# Fitting a nanobody to the strands of a bacterial phosphohydrolase

An exposed stretch of beta sheet poses a mixed chemical problem. Its oily side chains favor burial, while the backbone groups and charges beside them need partners once water is pushed away. Here a nanobody faces such a surface on our target, a bacterial phosphohydrolase. Every structure and binding effect we discuss is computed, and nothing has been measured.

The target sequence is: MKLKAGQSYRIKKDILTFKTGEVWLLANEGYQIYYGEHNFVFINAEKNSRFMVLRDSEDKDMEIYCHLDEYFDEINERHIDYVTRI

Our starting nanobody is: EVQLLESGGGEVQPGGSLRLSCAASGFTISSSMMSWYRQAPGKQREWVSTIMSGGGTFYAESVKGRFTISRDNAKNTLYLQMSSLRAEDTAVYYCAKLEPVVSVRIHVVKSWGQGTLVTVKP

Modelled complex:
């Protein structure tokens, strides 16, 4: 599963500095082809930013990149907000 | 002590241009991951652009093609060249220094400047 910019995620399994249960908005992601780097900008409710950099040249980084769905669950914050507004 | 001082903000007409500067002291800018953020009135602070220590650049979709992040290593200064400015670009712009946490794979903002105001007239 590829992460989508604009989507919020709940951490379902600890990875790097992300802890199970945390919620992060993926504000942007991109691939820097010249450097072979996948970049992710995460922001939480406290406005803290966390940047994840995963490099094509590093086997451990690509292991993380290929298994992102094991760590990040999509959540529908708009659906949650709609329910709480009612 | 890390210090970041933004300048270059001001009022501009839609379609205009500004260049923001961020003078850094207490560290070497060329060996750091540096970013620009902005905060419009009543909104959350949002990421704008990042330059990697290796020189790679990244942009929020809302500014891609209009903004250019760069640095001058001899002056230890980070820049944001803004063009085709729109009313929605009105915000306080912050320079930020990122540092790795636990590993080189995760970076977080550790230092902020005080910000410089950009106002795009409606």
């Amino acid at each position: 599963m590829k992460l989508k910019a604009g989507q919020s995620y709940r951490i379902k399994k600890d990875i790097l500095t992300f802890k199970t249960g945390e919620v992060w908005l993926l504000a942007n992601e991109g691939y820097q082809i010249y450097y072979g780097e996948h970049n992710f900008v995460f922001i939480n409710a406290e406005k803290n930013s966390r940047f994840m950099v995963l490099r094509d040249s590093e086997d451990k980084d690509m292991e993380i990149y290929c298994h992102l769905d094991e760590y990040f669950d999509e959540i529908n914050e708009r659906h949650i907000d709609y329910v709480t507004r009612i | 002590e890390v210090q970041l001082l933004e300048s270059g903000g001001g009022e501009v007409q839609p379609g205009g241009s500004l260049r923001l500067s961020c003078a850094a002291s207490g560290f070497t800018i060329s060996s750091s991951m540096m970013s620009w953020y902005r905060q419009a009135p009543g909104k959350q602070r949002e990421w704008v652009s990042t330059i990697m220590s290796g020189g790679g650049t990244f942009y929020a979709e809302s500014v891609k093609g209009r903004f250019t992040i760069s640095r001058d290593n001899a002056k230890n200064t980070l820049y944001l060249q803004m063009s085709s400015l729109r009313a929605e670009d009105t915000a306080v712009y912050y320079c930020a220094k990122l540092e790795p946490v636990v590993s080189v794979r995760i970076h977080v903002v550790k230092s902020w400047g005080q910000g410089t105001l950009v106002t795009v007239k409606p």

Residues are numbered sequentially along each chain, without an antibody numbering scheme. Each trial makes replacements in the running best, which at first is the starting nanobody.

## The Phe51 patch and the CDR3 strand

Trial 1 changes the binder's Thr50 to Asn, Phe58 to Tyr and Leu98 to Phe. Thr50 and Leu98 rest on target Phe51, while Phe58 lies against target Gln32 and Asn39. Computed binding goes down. The variant has no reliable pose, so we can neither read its contacts nor separate the replacements.

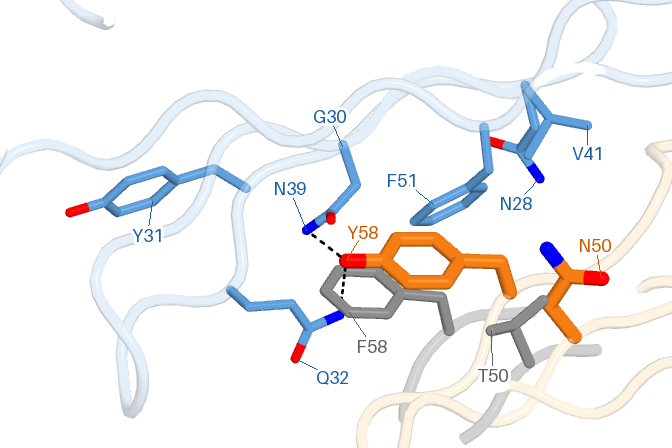
Phe58 to Tyr and Thr50 to Asn near target Gln32, Asn39 and Phe51, with old side chains gray, new ones orange and target residues blue. Throughout, dashed lines are the polar contacts of just the one model drawn; the discussion ignores those that don't recur across predictions.

Trial 2 takes Arg105 to Val and Ile106 to Trp in CDR3, the third binding loop. Arg105 forms a salt bridge with target Asp61, touches Leu16 and pairs its backbone with Val53. Ile106 nestles among target Leu16, Thr17, Arg50 and Met52. The variant ranks far worse, and its placement is uncertain. A lost charge pair or crowding could each contribute.

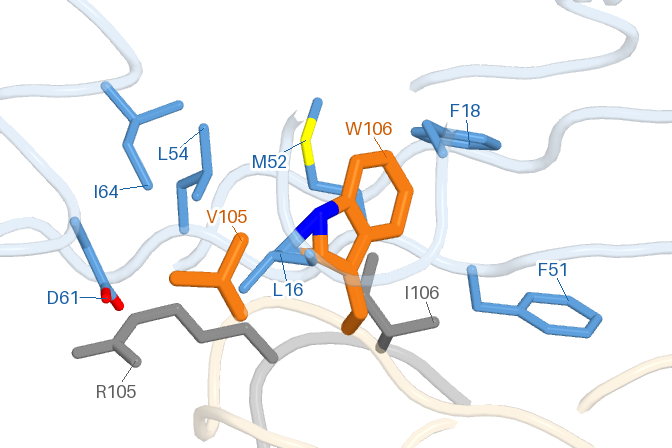
Arg105 to Val and Ile106 to Trp beside target Leu16, Met52 and Asp61.

In trial 3 we have Leu98 to Phe, on target Phe51, and Val109 to Thr, where the valine only grazes target Ser49. This ranks worse, with no dependable pose. Phenylalanine may be too bulky at 98, though neither appearance tests it alone.

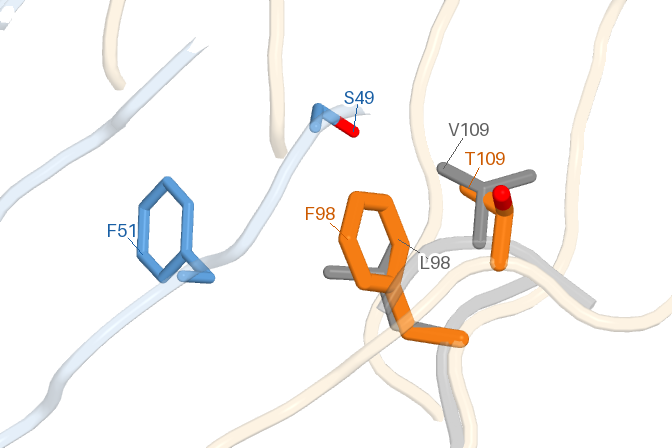
Leu98 to Phe and Val109 to Thr with target Ser49 and Phe51.

Trial 4 changes Ile106 to Lys, beside target Leu16 and Met52, and His107 to Glu, where the binder's backbone hydrogen-bonds to that of target Phe51. Computed binding goes down sharply. The new contacts are unresolved, but burying a charge in place of isoleucine would plausibly be costly.

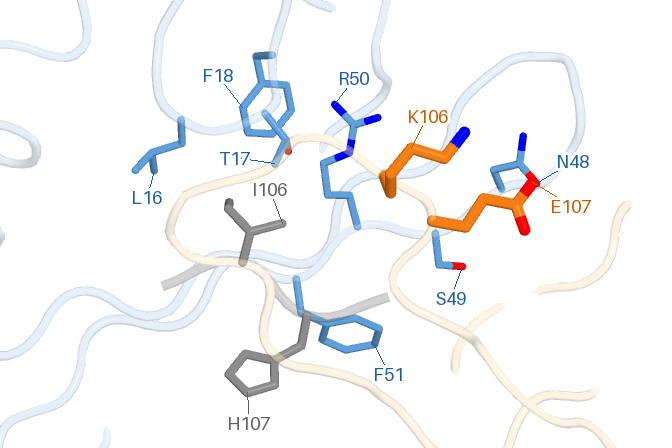
Ile106 to Lys and His107 to Glu, laid onto the earlier design's pose, near target Leu16, Arg50 and Phe51.

Trial 5 combines Gly56 to Phe, Val102 to Leu and Ile106 to Leu. Gly56 brushes target Gln32 and Tyr35, and the other two both touch target Thr17. The result ranks far worse and cannot be placed with confidence. Leucine keeps isoleucine's size and greasiness, so branching may matter at 106, although the other replacements could be responsible.

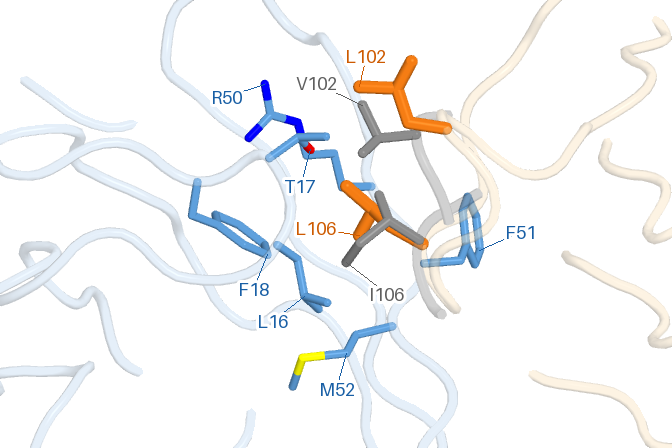
Ile106 to Leu and Val102 to Leu near target Leu16, Thr17 and Met52.

Trial 6 brings Leu98 to Asn and Ser103 to Val. The leucine leans on target Phe51, and the serine hardly reaches target Leu16. Computed binding goes down. Without a trustworthy pose, we can only suppose that a polar amide covers the aromatic ring less well.

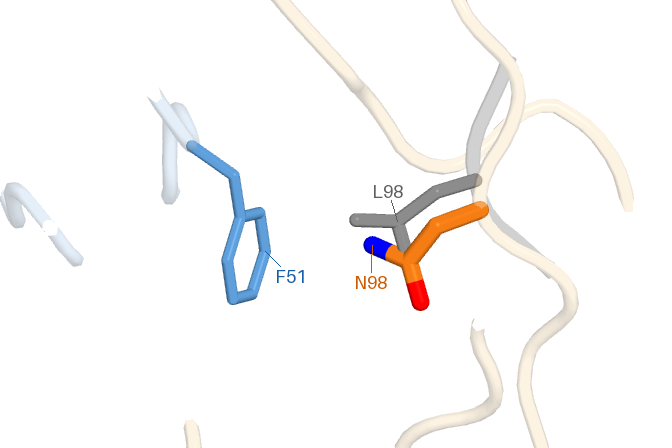
Leu98 to Asn beside target Phe51.

Trial 7 makes a single replacement, His107 to Lys, at the backbone pairing with target Phe51. It ranks worse, and the pose is unsettled. Lysine offers the same backbone groups, so the side chain evidently matters, perhaps because a flexible positive charge suits this spot poorly.

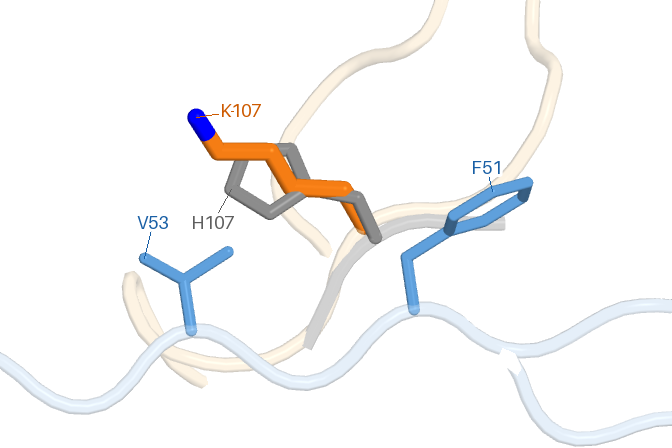
His107 to Lys with target Phe51 and Val53.

Trial 8 changes Thr50 to Asp, Tyr59 to Gln and Arg105 to His. The old residues respectively touch target Phe51, make a backbone hydrogen bond to Asn28 and pair with Asp61. Computed binding goes down a long way, leaving no clear pose. An acid against Phe51 and a weakened salt bridge are both possible causes.

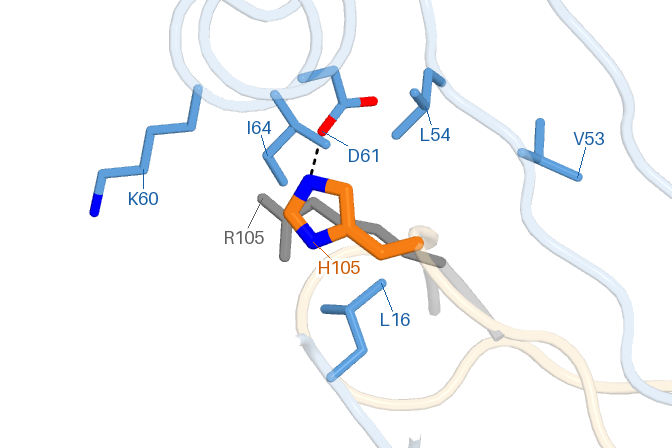
Arg105 to His near target Leu16, Lys60 and Asp61.

Trial 9 introduces Phe58 to Tyr, Arg105 to Tyr and Ile106 to Phe, at contacts with target Gln32, Asp61 and Met52 respectively. It ranks worse. The geometry is uncertain, but neighboring rings may be hard to accommodate along this strand.

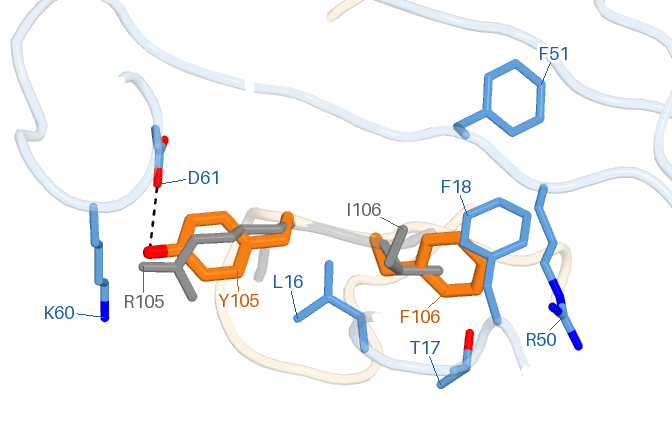
Arg105 to Tyr and Ile106 to Phe near target Leu16, Arg50 and Asp61.

For trial 10, the replacements are Leu98 to Glu and Val108 to Glu, whose original side chains lie on target Phe51 and Arg50. Computed binding goes down, and no firm pose emerges. Any attraction to Arg50 may be outweighed by the cost of stripping water from the acids.

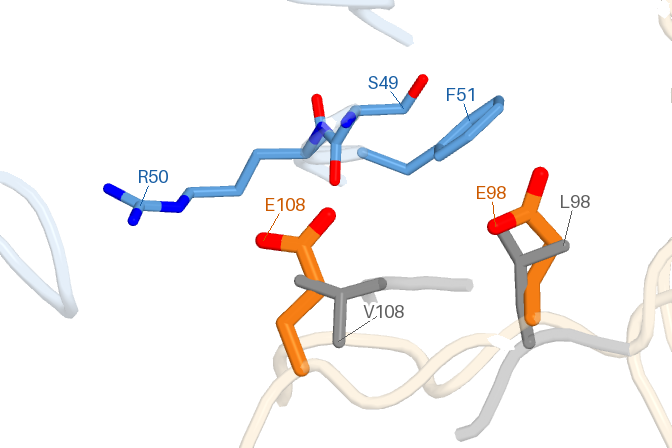
Val108 to Glu and Leu98 to Glu, laid onto the earlier design's pose, with target Ser49, Arg50 and Phe51.

Trial 11 changes only Ile106 to Asp, amid target Leu16, Thr17, Arg50 and Met52. The design ranks far worse. We have no reliable new contacts, but this loss belongs to one position. The likely reason is that a short, charged side chain cannot replace isoleucine's nonpolar packing.

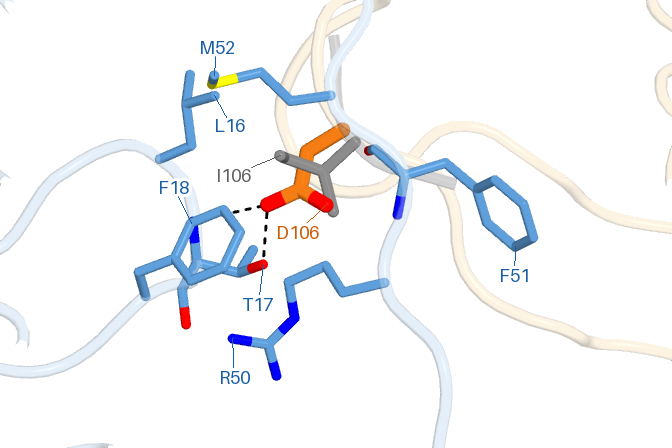
Ile106 to Asp among target Leu16, Thr17, Arg50 and Met52.

Trial 12 pairs Thr50 to Tyr, on target Phe51, with Ile106 to Asn, in the cluster around target Leu16. Computed binding goes down steeply, with the pose in doubt. Even neutral polarity may be unwelcome at 106, though the tyrosine could also crowd Phe51.

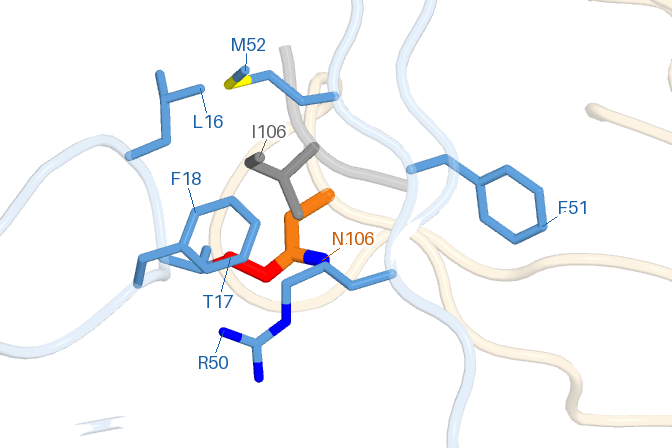
Ile106 to Asn near target Leu16, Thr17 and Met52.

## CDR2 and the tip of CDR3

Trial 13 makes Gly56 to Val, Phe58 to Gln and Ile106 to Trp. Gly56 skims target Gln32, Phe58 covers Gln32 and Asn39, and Ile106 sits in the Leu16 cluster. This ranks far worse and has no convincing pose. Both designs with tryptophan at 106 suffer large losses, which suggests limited room there.

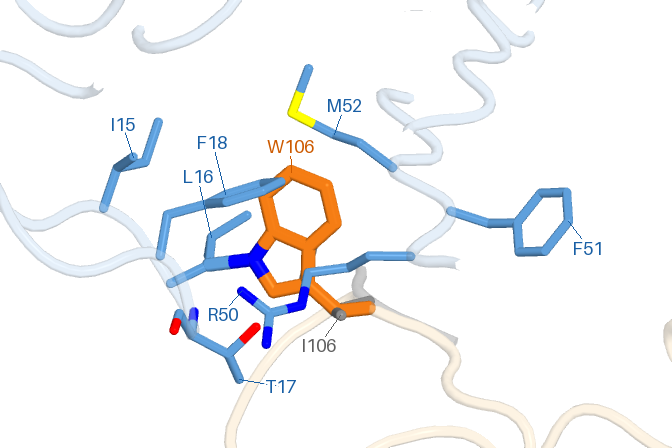
Ile106 to Trp near target Leu16, Phe18 and Met52.

Trial 14 changes Gly55 to Tyr and Val102 to Asp. The glycine makes glancing contact with target Tyr35, and the valine rests on target Thr17. Computed binding goes up, and both replacements enter the running best. Tyr55 now lies against Tyr35, Asp102 keeps the Thr17 contact, and binder Trp47 gains target Ile43. The added aromatic contact is a plausible cause, but it is not tested separately.

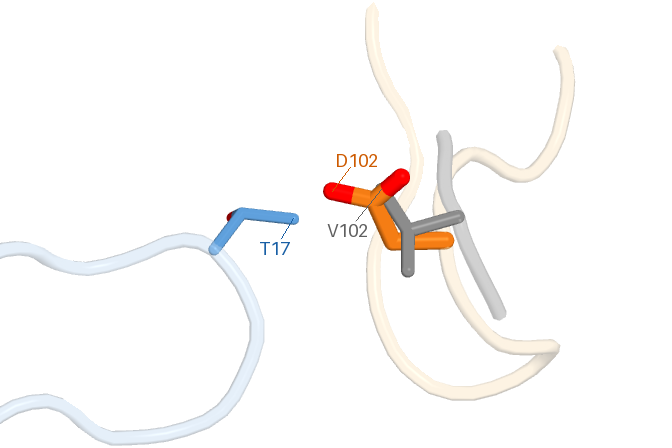
Val102 to Asp beside target Thr17.

Trial 15 changes His107 to Phe, where histidine's contact is the backbone bond to target Phe51. It ranks better and is carried forward. Phe107 keeps that bond and sets its ring on target Val53. Nearby, the backbone of binder Val104 gains a hydrogen bond to target Arg55, and binder Arg105 no longer sits close to that like charge. Covering Val53 with an uncharged ring probably helps, consistent with lysine's poorer showing.

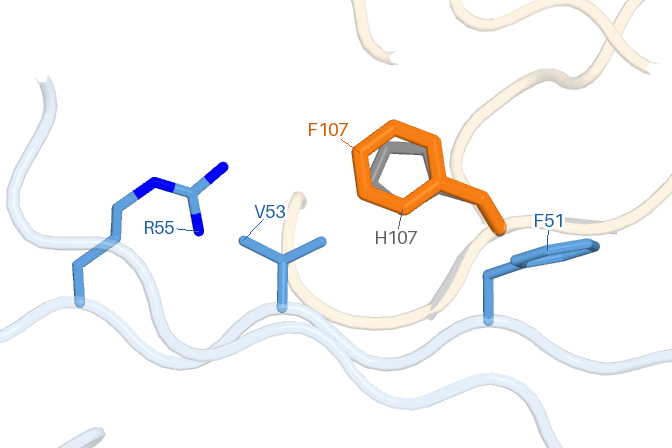
His107 to Phe with target Phe51, Val53 and Arg55.

Trial 16 combines Gly56 to Met, Asp102 to Pro and Val104 to Gly. Gly56 scarcely meets target Gln32, Asp102 touches Thr17, and Val104 bonds to Arg55 through its backbone. Computed binding goes up, giving a new running best with all three. Met56 stretches over target Gly30, Tyr31 and Gln32, with a backbone hydrogen bond to Gln32. Pro102 has no lasting contact, and Gly104 retains the Arg55 bond. Binder Gln44 also bonds to the backbone of target Glu46, and binder Phe58 reaches target Glu29. Methionine's coverage may explain the gain, but so might a reshaped CDR3 turn.

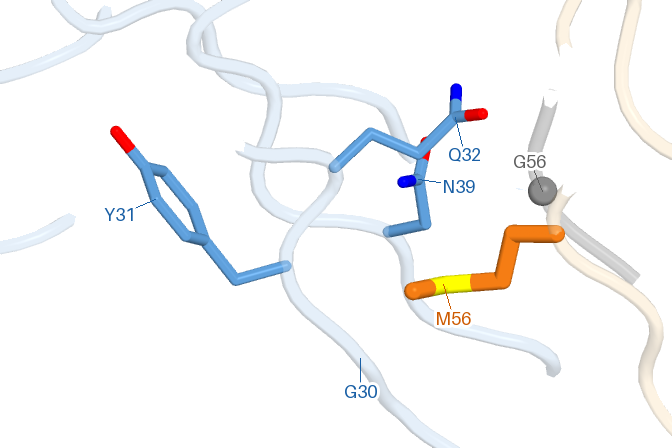
Gly56 to Met near target Gly30, Tyr31 and Gln32.

## The charged rim and the sheet beside it

Trial 17 changes Gly104 to His and Arg105 to Lys, at the backbone bond to target Arg55 and the salt bridge to target Asp61. Computed binding is about unchanged, so neither replacement is kept. The existing contacts survive, and Lys105 adds a salt bridge to target Glu58. Exposed charge pairs often gain little over contact with water, which may be the case here.

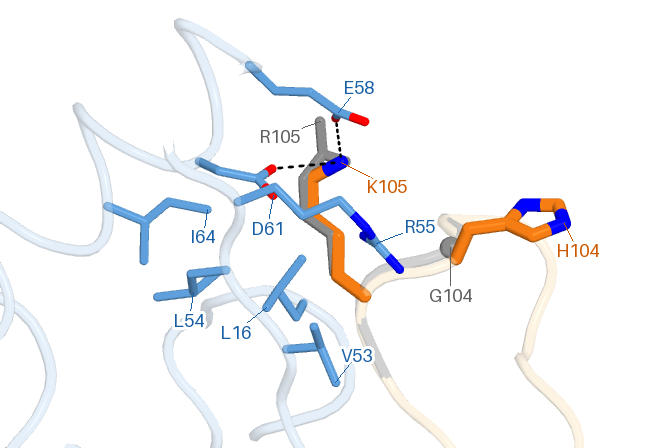
Arg105 to Lys and Gly104 to His near target Arg55, Glu58 and Asp61.

Trial 18 changes the binder's Met52 to Leu and Arg105 to Asn. That methionine now lies on target Gln32 and Asn39, while Arg105 still engages target Leu16, Val53 and Asp61. The pair ranks better and joins the running best. Leu52 keeps the same partners. Asn105 gives up the salt bridge but retains the Leu16 contact and backbone pairing, adding hydrogen bonds to the Val53 backbone, Lys60 and Asp61. A short neutral amide may suit these mixed charges, although leucine could share the credit.

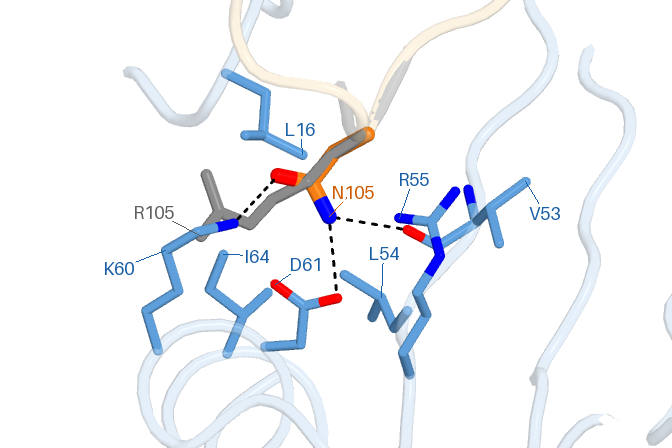
Arg105 to Asn with target Val53, Lys60 and Asp61.

Trial 19 makes Thr50 to Leu, Met56 to Phe and Phe107 to Arg. Thr50 touches target Phe51, Met56 covers Gly30 and Gln32, and Phe107 rests on Val53. Computed binding goes down, so the running best stands. Leu50 still meets Phe51, but binder Met33 loses it, and Phe56 trades Gly30 for Tyr31. Arg107 preserves its predecessor's contacts while bringing positive charge near target Arg55. Repulsion would fit the earlier lysine result, though altered packing may also contribute.

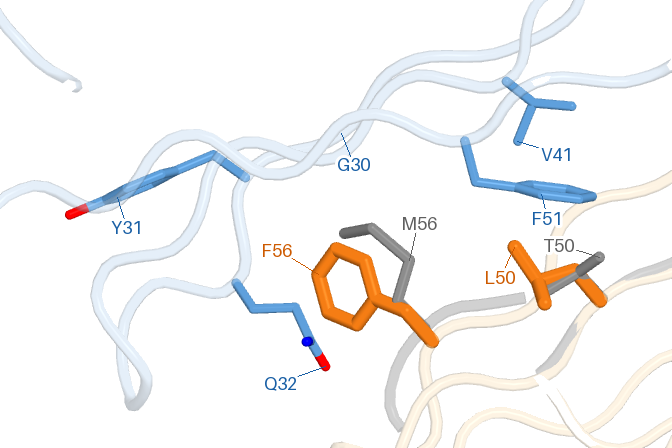
Met56 to Phe and Thr50 to Leu near target Tyr31, Gln32 and Phe51.

## The whole interface

The overall best comes from trial 18 and ranks far better than the start, with a confidently predicted interface. It carries Leu52, Tyr55, Met56, Pro102, Gly104, Asn105 and Phe107, although the Tyr55 contact with target Tyr35 does not persist in the final model.

Its sequence is: EVQLLESGGGEVQPGGSLRLSCAASGFTISSSMMSWYRQAPGKQREWVSTILSGYMTFYAESVKGRFTISRDNAKNTLYLQMSSLRAEDTAVYYCAKLEPVPSGNIFVVKSWGQGTLVTVKP

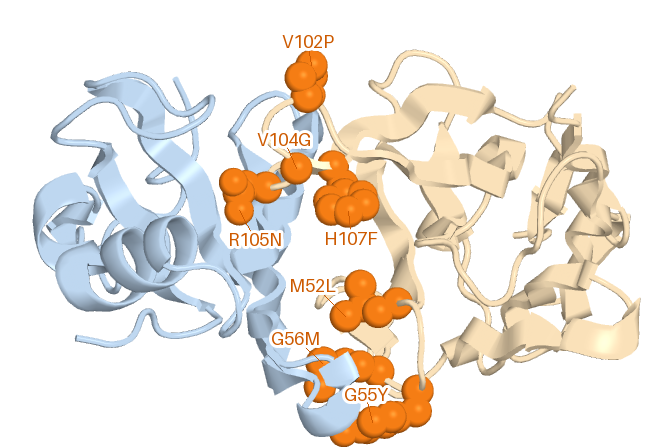
The final complex, with the target pale blue, the binder pale orange and side chains that differ from the start as orange spheres.

So what does this target want? The predictions favor a CDR3 that pairs its backbone with target Val53 and Phe51 through binder positions 105 and 107. Between them, they favor isoleucine at 106, against target Leu16, Thr17, Arg50 and Met52. At 107 they favor an uncharged aromatic ring over Val53, the only gain traced to a single replacement. At 105, the favored designs offer a polar partner to target Asp61, and it need not be charged.

Across the sheet, the predictions favor keeping binder Met33, Trp47, Thr50 and Leu98 as a largely nonpolar cover for target Phe51. Hydrophobic side chains at binder 52, 56 and 58 spread over the patch around target Gly30, Gln32 and Asn39. Binder Tyr37 and the backbones of 59 and 104 add hydrogen bonds to target Ser49, Asn28 and Arg55 respectively.

The clearest things to avoid are aspartate at 106 and positive charge at 107. More tentatively, since the evidence comes mostly from combined replacements, the predictions favor leaving binder Thr50, Leu98 and Ile106 alone: every variant that alters one of them ranks worse.